Nanobody variants against THEM4

The target was the acyl-coenzyme A thioesterase THEM4 from Desulfuromonadia.

Target sequence: MLVKGVPFSAENHSHCVMCGELNPLSLRLNFVPDGSGAVSAFFQGNVLLQGYDGILHGGVISALLDSAMTHCLFHRKIEAVTGELLVKFAAPVPYNVWLTVRGWLVSATPPLHVLKAELLQAGAVMASADAKFMQRYQYNGQY

Starting nanobody, numbered sequentially along the chain: QVQLVESGGGLVQPGRSLRLSCAASGYISSDSPKAWYRQAPGKQRELVASIMGNGETNYADSVKGRFTISRDNGKNTVYLQMNSLKPEDTAVYYCNVNASGYWGQGTQVTVSS

Predicted starting complex, target first:
Amino acid sequence: MLVKGVPFSAENHSHCVMCGELNPLSLRLNFVPDGSGAVSAFFQGNVLLQGYDGILHGGVISALLDSAMTHCLFHRKIEAVTGELLVKFAAPVPYNVWLTVRGWLVSATPPLHVLKAELLQAGAVMASADAKFMQRYQYNGQY
Amino acid sequence: QVQLVESGGGLVQPGRSLRLSCAASGYISSDSPKAWYRQAPGKQRELVASIMGNGETNYADSVKGRFTISRDNGKNTVYLQMNSLKPEDTAVYYCNVNASGYWGQGTQVTVSS
Repeated sequence: MLVKGVPFSAENHSHCVMCGELNPLSLRLNFVPDGSGAVSAFFQGNVLLQGYDGILHGGVISALLDSAMTHCLFHRKIEAVTGELLVKFAAPVPYNVWLTVRGWLVSATPPLHVLKAELLQAGAVMASADAKFMQRYQYNGQY
Repeated sequence: QVQLVESGGGLVQPGRSLRLSCAASGYISSDSPKAWYRQAPGKQRELVASIMGNGETNYADSVKGRFTISRDNGKNTVYLQMNSLKPEDTAVYYCNVNASGYWGQGTQVTVSS
């Protein structure tokens, strides 16, 4: 029986395009606490994730950042949906390099959670996000 | 699929050292990140140390200065040297090359007087 939140949302998140094990298109991101107060995952893109030739699609970058923050909340046993996502793109990212994506909690006034995320290439921040998440409370499987 | 076998765990007294090894079968790119994770009973799995393709290393705050990750790309092996062990280092240790969502059985490290 899976516990909601951690790791936990596998039953209602198993088809996620970013982390789901049952989605054949899944990027299979594996977010774990990294000992800095954040959760992080390693990621390498591929030719199918390009925007402009040679460059990782900005929408994929945005999804990576969103996933990091979502999983930060999952590790705290909080299910939430993204209410606002602001992404800043600092530099173009090649589609085929190894990246670290990390997310951390800034503040919480439930049901509102404020988070940040970063996408790093060789220690340099290539993109970042600020987001507001709204906690879900399940009752009879309804929002 | 790459198979990973962790070894080198055991029962040791606080202040002692252990060296963990992770041998990989199958192809692993020298560019891929390699990492050690640990999971204590009742706790979440956490990143302990990582080494990137360019040689850059990163450590969890709780192990900085005590643990050292290293690799031998010619032998498809990654190591974790653990010095000055503390009871809070007690966990099952897993290695992973970050293209795998599957975890092996790991190697148990127990630090106890």

All structures and binding outcomes here were computed, with no affinity measurements behind them.

The first variant was M52I+A99G. In the starting binder, Met52 of CDR2 lay against target Phe42, and Ala99 of CDR3 grazed target Trp98. Under this variant, interaction with the target was predicted to be disfavoured. The binder could not be placed reliably, so its new contacts were unknown, and this result alone did not separate the two mutations. The starting sequence remained the working design.

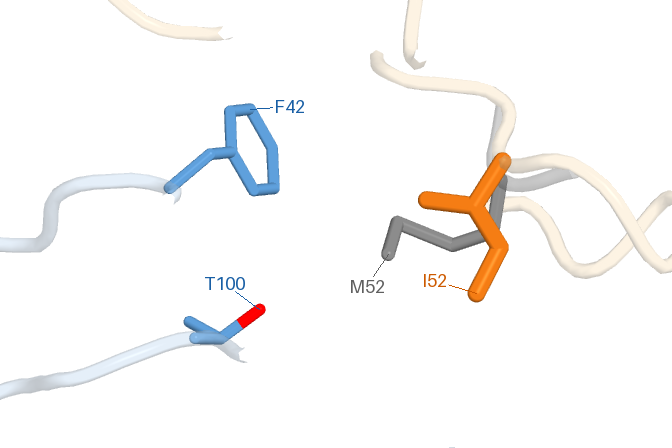
M52I overlaid on the earlier pose near target Phe42 and Thr100, with the old side chain gray, the new one orange and target residues blue. Each close-up shows one of several predicted models, with close polar atoms joined by dashes; the description keeps to bonds found in a majority of the models.

Next, M52I alone replaced the binder methionine beside target Phe42. Here the binder ended up with far worse predicted binding than the working design, and had no dependable pose. Isoleucine branches near the backbone and may not follow an aromatic ring as flexible methionine can. The smaller loss for M52I+A99G hinted that the glycine had offset some of the damage.

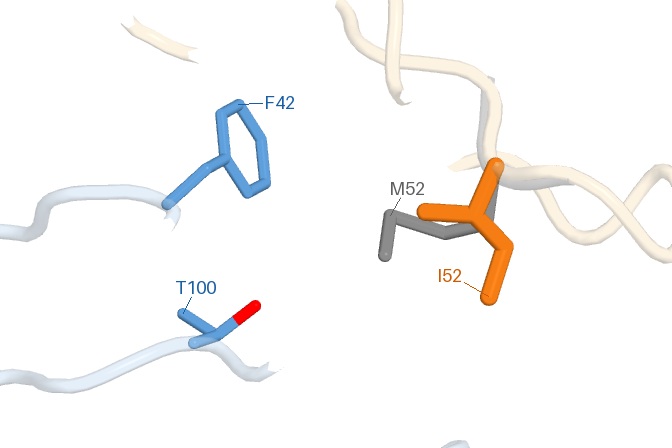
M52I overlaid on the earlier pose, with target Phe42 and Thr100.

M52T put a small polar residue in place of the same methionine on target Phe42. With M52T in place, modelled binding was weaker than for the working design. The bound arrangement was uncertain, but threonine shares isoleucine's early branch and shorter reach, so both may have fallen short of the ring.

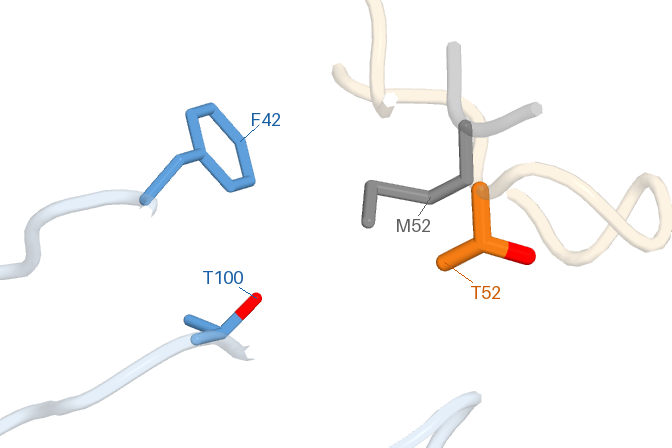
M52T beside target Phe42 and Thr100.

D31S+P33I changed the binder's CDR1, where Asp31 brushed target Trp98 and Pro33 rested against target Phe42 and Trp98. Under this pair, the computed interaction was disfavoured, and no trustworthy pose emerged. Losing the fit of the proline ring against the aromatics was a plausible cause, though D31S could have contributed.

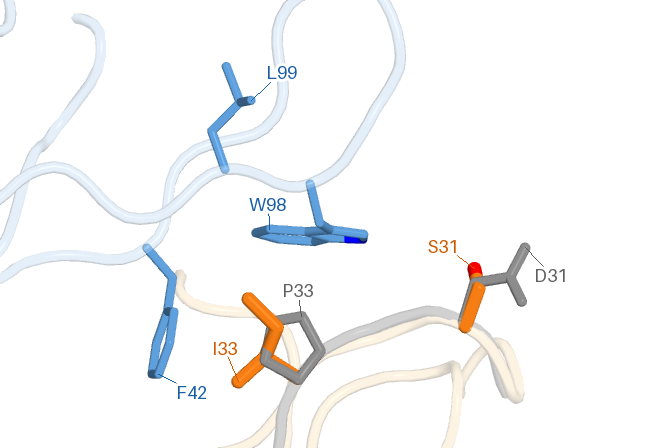
P33I and D31S on the earlier pose, with target Phe42, Trp98 and Leu99.

P33V+N98V replaced that binder proline together with Asn98 of CDR3, which also leaned on target Trp98. The binder came out far worse in predicted binding, with no settled position on the target. Two valines offered nonpolar surface, but the aromatic patch may have depended more on shape and loop conformation than on hydrophobicity.

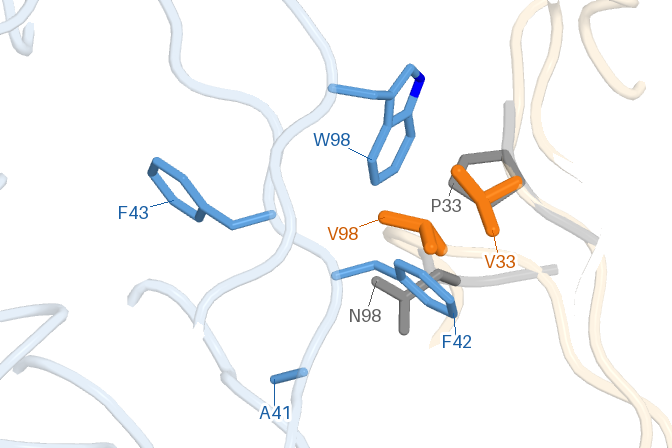
P33V and N98V on the earlier pose, with target Ala41, Phe42, Phe43 and Trp98.

E56H+A99Y altered two light contacts, those of binder Glu56 with target Ala122 and Gly123 and of binder Ala99 with target Trp98. With both mutations in place, predicted binding was much weaker than for the working design. New contacts could not be assigned. The bulky tyrosine may have crowded CDR3, or removing the glutamate may have mattered.

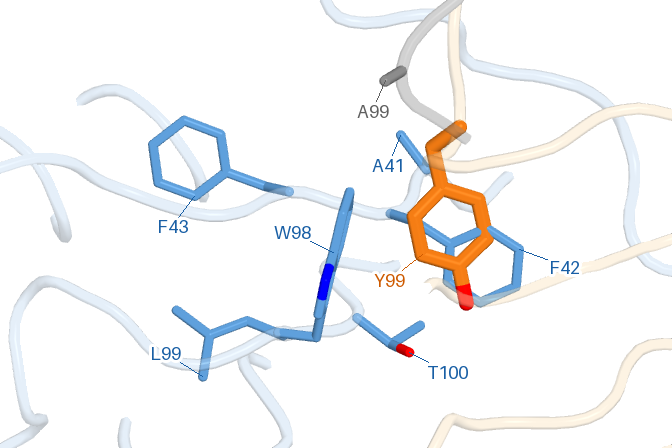
A99Y on the earlier pose, among target residues including Phe42 and Trp98.

S50R+N98D introduced charges at binder Ser50 in CDR2, which touched target Phe42, and binder Asn98, which touched target Trp98. Under this variant, interaction was predicted to be strongly disfavoured, and the complex was poorly defined. Burying either charge against aromatic rings would probably cost hydration with little in return.

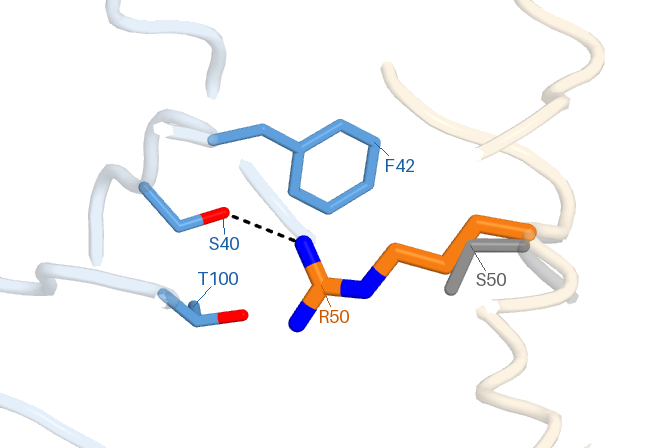
S50R beside target Ser40, Phe42 and Thr100.

S50Q exchanged the same serine against target Phe42 for a longer, neutral side chain. The binder ended up binding far worse in the prediction, without a reliable pose. Since glutamine carries no charge, limited room at position 50 was a reasonable inference, and one that also fitted the arginine variant.

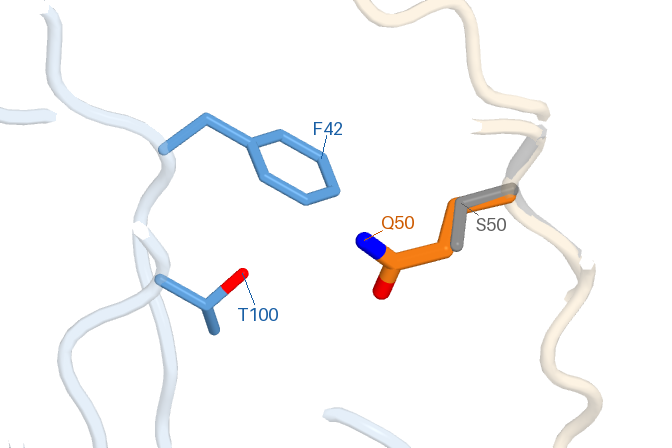
S50Q on the earlier pose, with target Phe42 and Thr100.

M52I+N98L placed branched hydrocarbons at the binder's Met52, next to target Phe42, and Asn98, next to target Trp98. With these in place, computed binding was far weaker than for the working design, and the binder's placement was unresolved. M52I had caused a large loss by itself, so little could be concluded about leucine except that it provided no rescue.

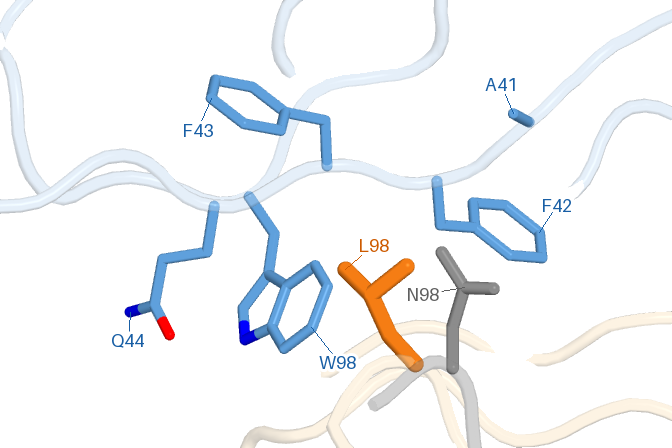
N98L on the earlier pose, with target Ala41 through Gln44 and Trp98.

P33Q changed only the binder proline that met target Phe42 and Trp98. Under P33Q, the modelled interaction was heavily disfavoured. No credible pose was obtained, but the loss could be assigned to this one position. Proline offers a compact nonpolar ring and restrains the backbone, and a flexible, polar glutamine probably supplied neither property.

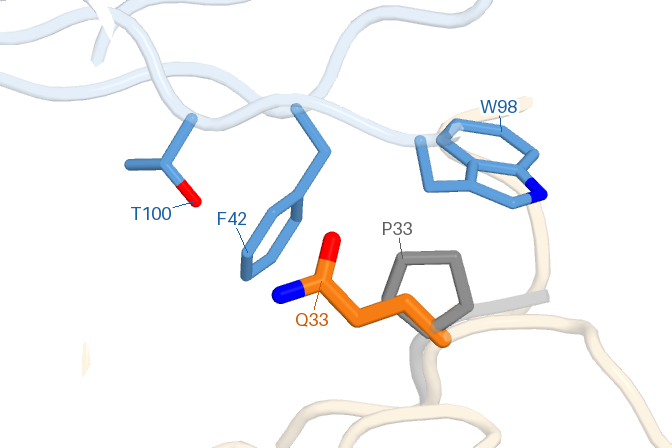
P33Q on the earlier pose, with target Phe42, Trp98 and Thr100.

P33Y put an aromatic ring where the binder proline contacted those same two target aromatics. As for this variant, predicted binding ended up far worse, and its geometry stayed uncertain. Aromatic rings can stack favourably, but tyrosine may have been too large for the space or unable to hold CDR1 in shape.

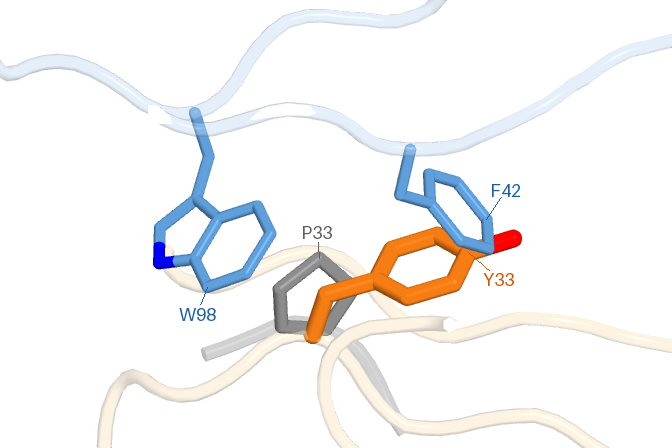
P33Y on the earlier pose, with target Phe42 and Trp98.

S32Y+N98Y enlarged binder Ser32 and Asn98, both of which sat against target Trp98. With the two tyrosines in place, binding was expected to be much weaker than for the working design. There was no dependable complex to inspect. Crowding around the tryptophan seemed possible, although neither mutation could be singled out.

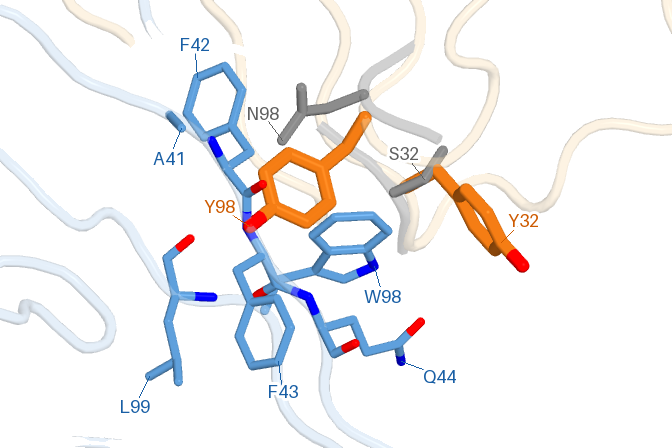
N98Y and S32Y on the earlier pose, among target residues including Phe42 and Trp98.

S32T+P33S changed neighbouring binder residues, Ser32 on target Trp98 and Pro33 on target Phe42 and Trp98. Under this pair, interaction was predicted to be strongly disfavoured, with no clear docking arrangement. The result fitted a need for proline itself, beyond small size, although the threonine's share was unknown. The working design was still the starting sequence.

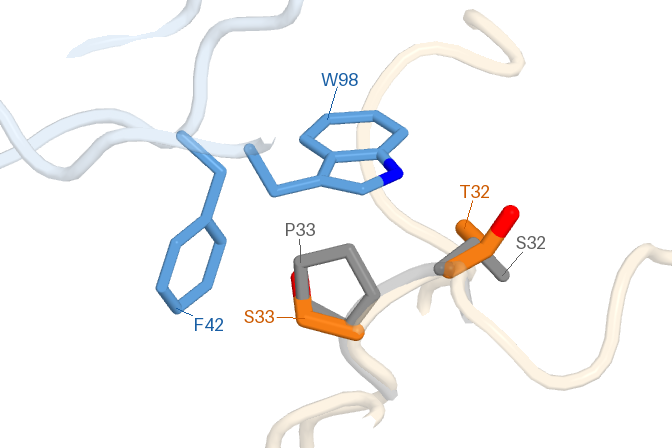
P33S and S32T on the earlier pose, with target Phe42 and Trp98.

G101K added a long, positively charged side chain at Gly101 in the binder's CDR3, which had no persistent contact with the target. The binder ended up with far better predicted binding. Lys101 made no stable contact either, while binder Ser32 lost its contact with target Trp98, and binder Gln44 lost both its packing against target His75 and its hydrogen bond to that residue's backbone. The contacts therefore did not explain the gain. Replacing glycine may have restricted the loop, or the charge may have acted at a distance. G101K was carried forward as the working design.

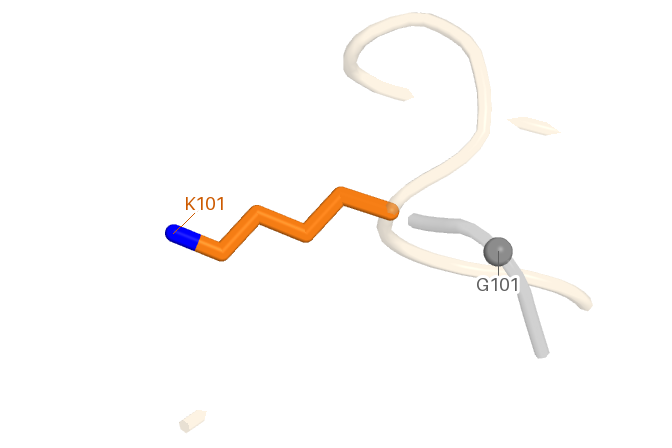
G101K with the old binder overlaid on the new pose and no target residue near enough to draw.

N54R+A99G was then made on the G101K background. Binder Asn54 in CDR2 only skimmed target Ala122, while binder Ala99 now lay against target Phe42 and Trp98. With N54R+A99G in place, predicted binding was stronger than for the working design. Arg54 had no lasting target contact, and Gly99 exchanged the alanine's packing for a hydrogen bond from its backbone to target Asn30. The backbone of binder Ser100 also bonded to Asn30, binder Lys101 hydrogen-bonded to the backbone of target Cys19, and binder Glu46 met target Pro33. Glycine may have let CDR3 bend toward these polar partners, in keeping with the earlier hint from M52I+A99G, but a contribution from Arg54 could not be excluded. Both mutations joined the working design.

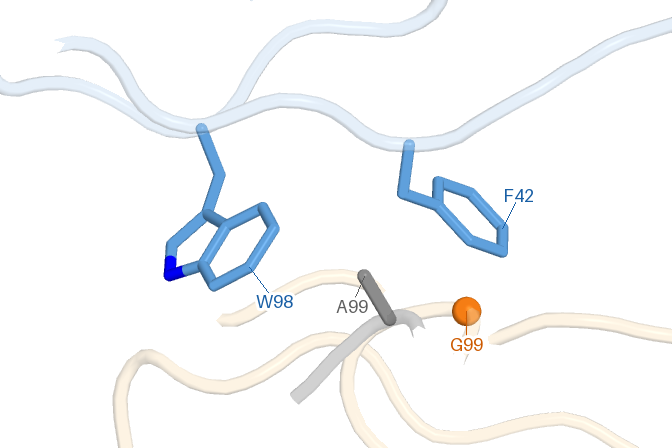
A99G beside target Phe42 and Trp98.

D31Y+P33F put aromatics at binder Asp31, still at the fringe of target Trp98, and binder Pro33, still against target Phe42 and Trp98. Under this variant, the computed interaction was strongly disfavoured relative to the working design, and the binder could not be positioned with confidence. The result resembled P33Y and suggested again that a large ring could not stand in for proline, though D31Y was not tested separately.

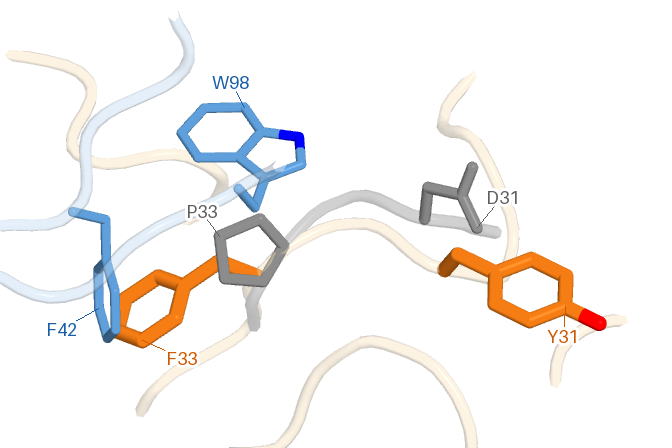
P33F and D31Y on the earlier pose, with target Phe42 and Trp98.

G99E replaced the binder glycine whose backbone bonded to target Asn30. As for G99E, modelled binding ended up far worse. Glu99 lay against target Phe42 and Trp98 instead of making that bond, and binder Lys101 lost its packing against target Asn30. A side chain here probably drew the loop back toward the arrangement seen with alanine, with the added cost of a carboxylate on a nonpolar surface. Gly99 was kept.

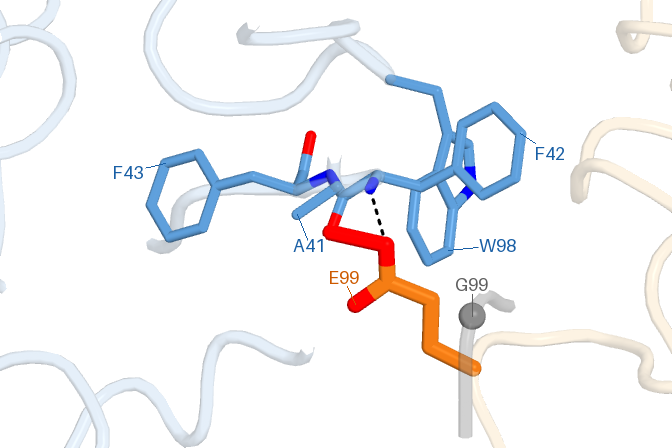
G99E beside target Ala41, Phe42, Phe43 and Trp98.

P33L substituted a larger aliphatic residue for the binder proline on target Phe42 and Trp98. With P33L in place, predicted binding was far weaker than for the working design, and no reliable pose was found. Leucine preserved nonpolar character, so its failure pointed to proline's shape or backbone restraint as the likely requirement.

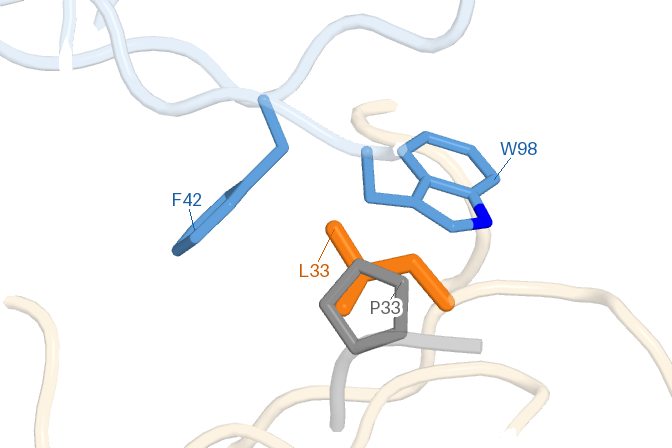
P33L beside target Phe42 and Trp98.

The best design overall was N54R+A99G+G101K. It was predicted to bind far better than the starting nanobody, and its interface was modelled with confidence.

Final sequence: QVQLVESGGGLVQPGRSLRLSCAASGYISSDSPKAWYRQAPGKQRELVASIMGRGETNYADSVKGRFTISRDNGKNTVYLQMNSLKPEDTAVYYCNVNGSKYWGQGTQVTVSS

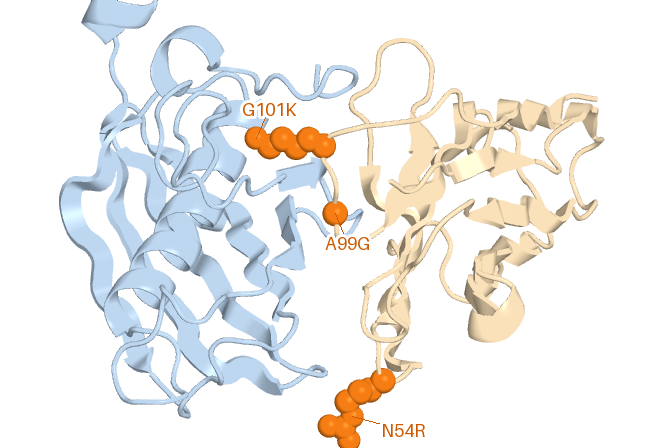
The final complex, with the target pale blue, the binder pale orange and side chains that differ from the start as orange spheres.

Taken together, the predictions favoured a close fit around the target's Phe42 and Trp98. In the binder, that meant a compact, rigid Pro33 and a flexible, unbranched Met52 against both rings, a small Ser50 against Phe42, and Asn98 against Trp98. Single mutations supported the choices at 33, 50 and 52, whereas Asn98 was only ever changed alongside another residue.

In CDR3, the predictions favoured glycine at 99 and lysine at 101. The backbones of binder Gly99 and Ser100 bonded to target Asn30. In the final model the long, cationic Lys101 lay along that asparagine, bonded to the backbone of target Cys19 and formed a salt bridge with target Glu21, although its benefit had appeared before those contacts did.

The binder's framework, which was never varied, carried much of the remaining modelled interface. Its Leu47 and Asp61 made backbone-to-backbone hydrogen bonds with target Pro33 and Gly35, and its Gln44 again bonded to the backbone of target His75. Binder Tyr37, Glu46, Leu47 and Ala60 rested against target Val32, Pro33, Asp34 and Gly35, respectively. From CDR2, Glu56 touched target Ala122 and bonded to the backbone of target Gly123.

The changes to avoid, by these predictions, were replacing binder Pro33, lengthening Ser50, putting a short branched residue at 52, and bringing charged or bulky side chains against the target's aromatic pair. The favoured binder kept that snug patch and reached the nearby polar groups with CDR3.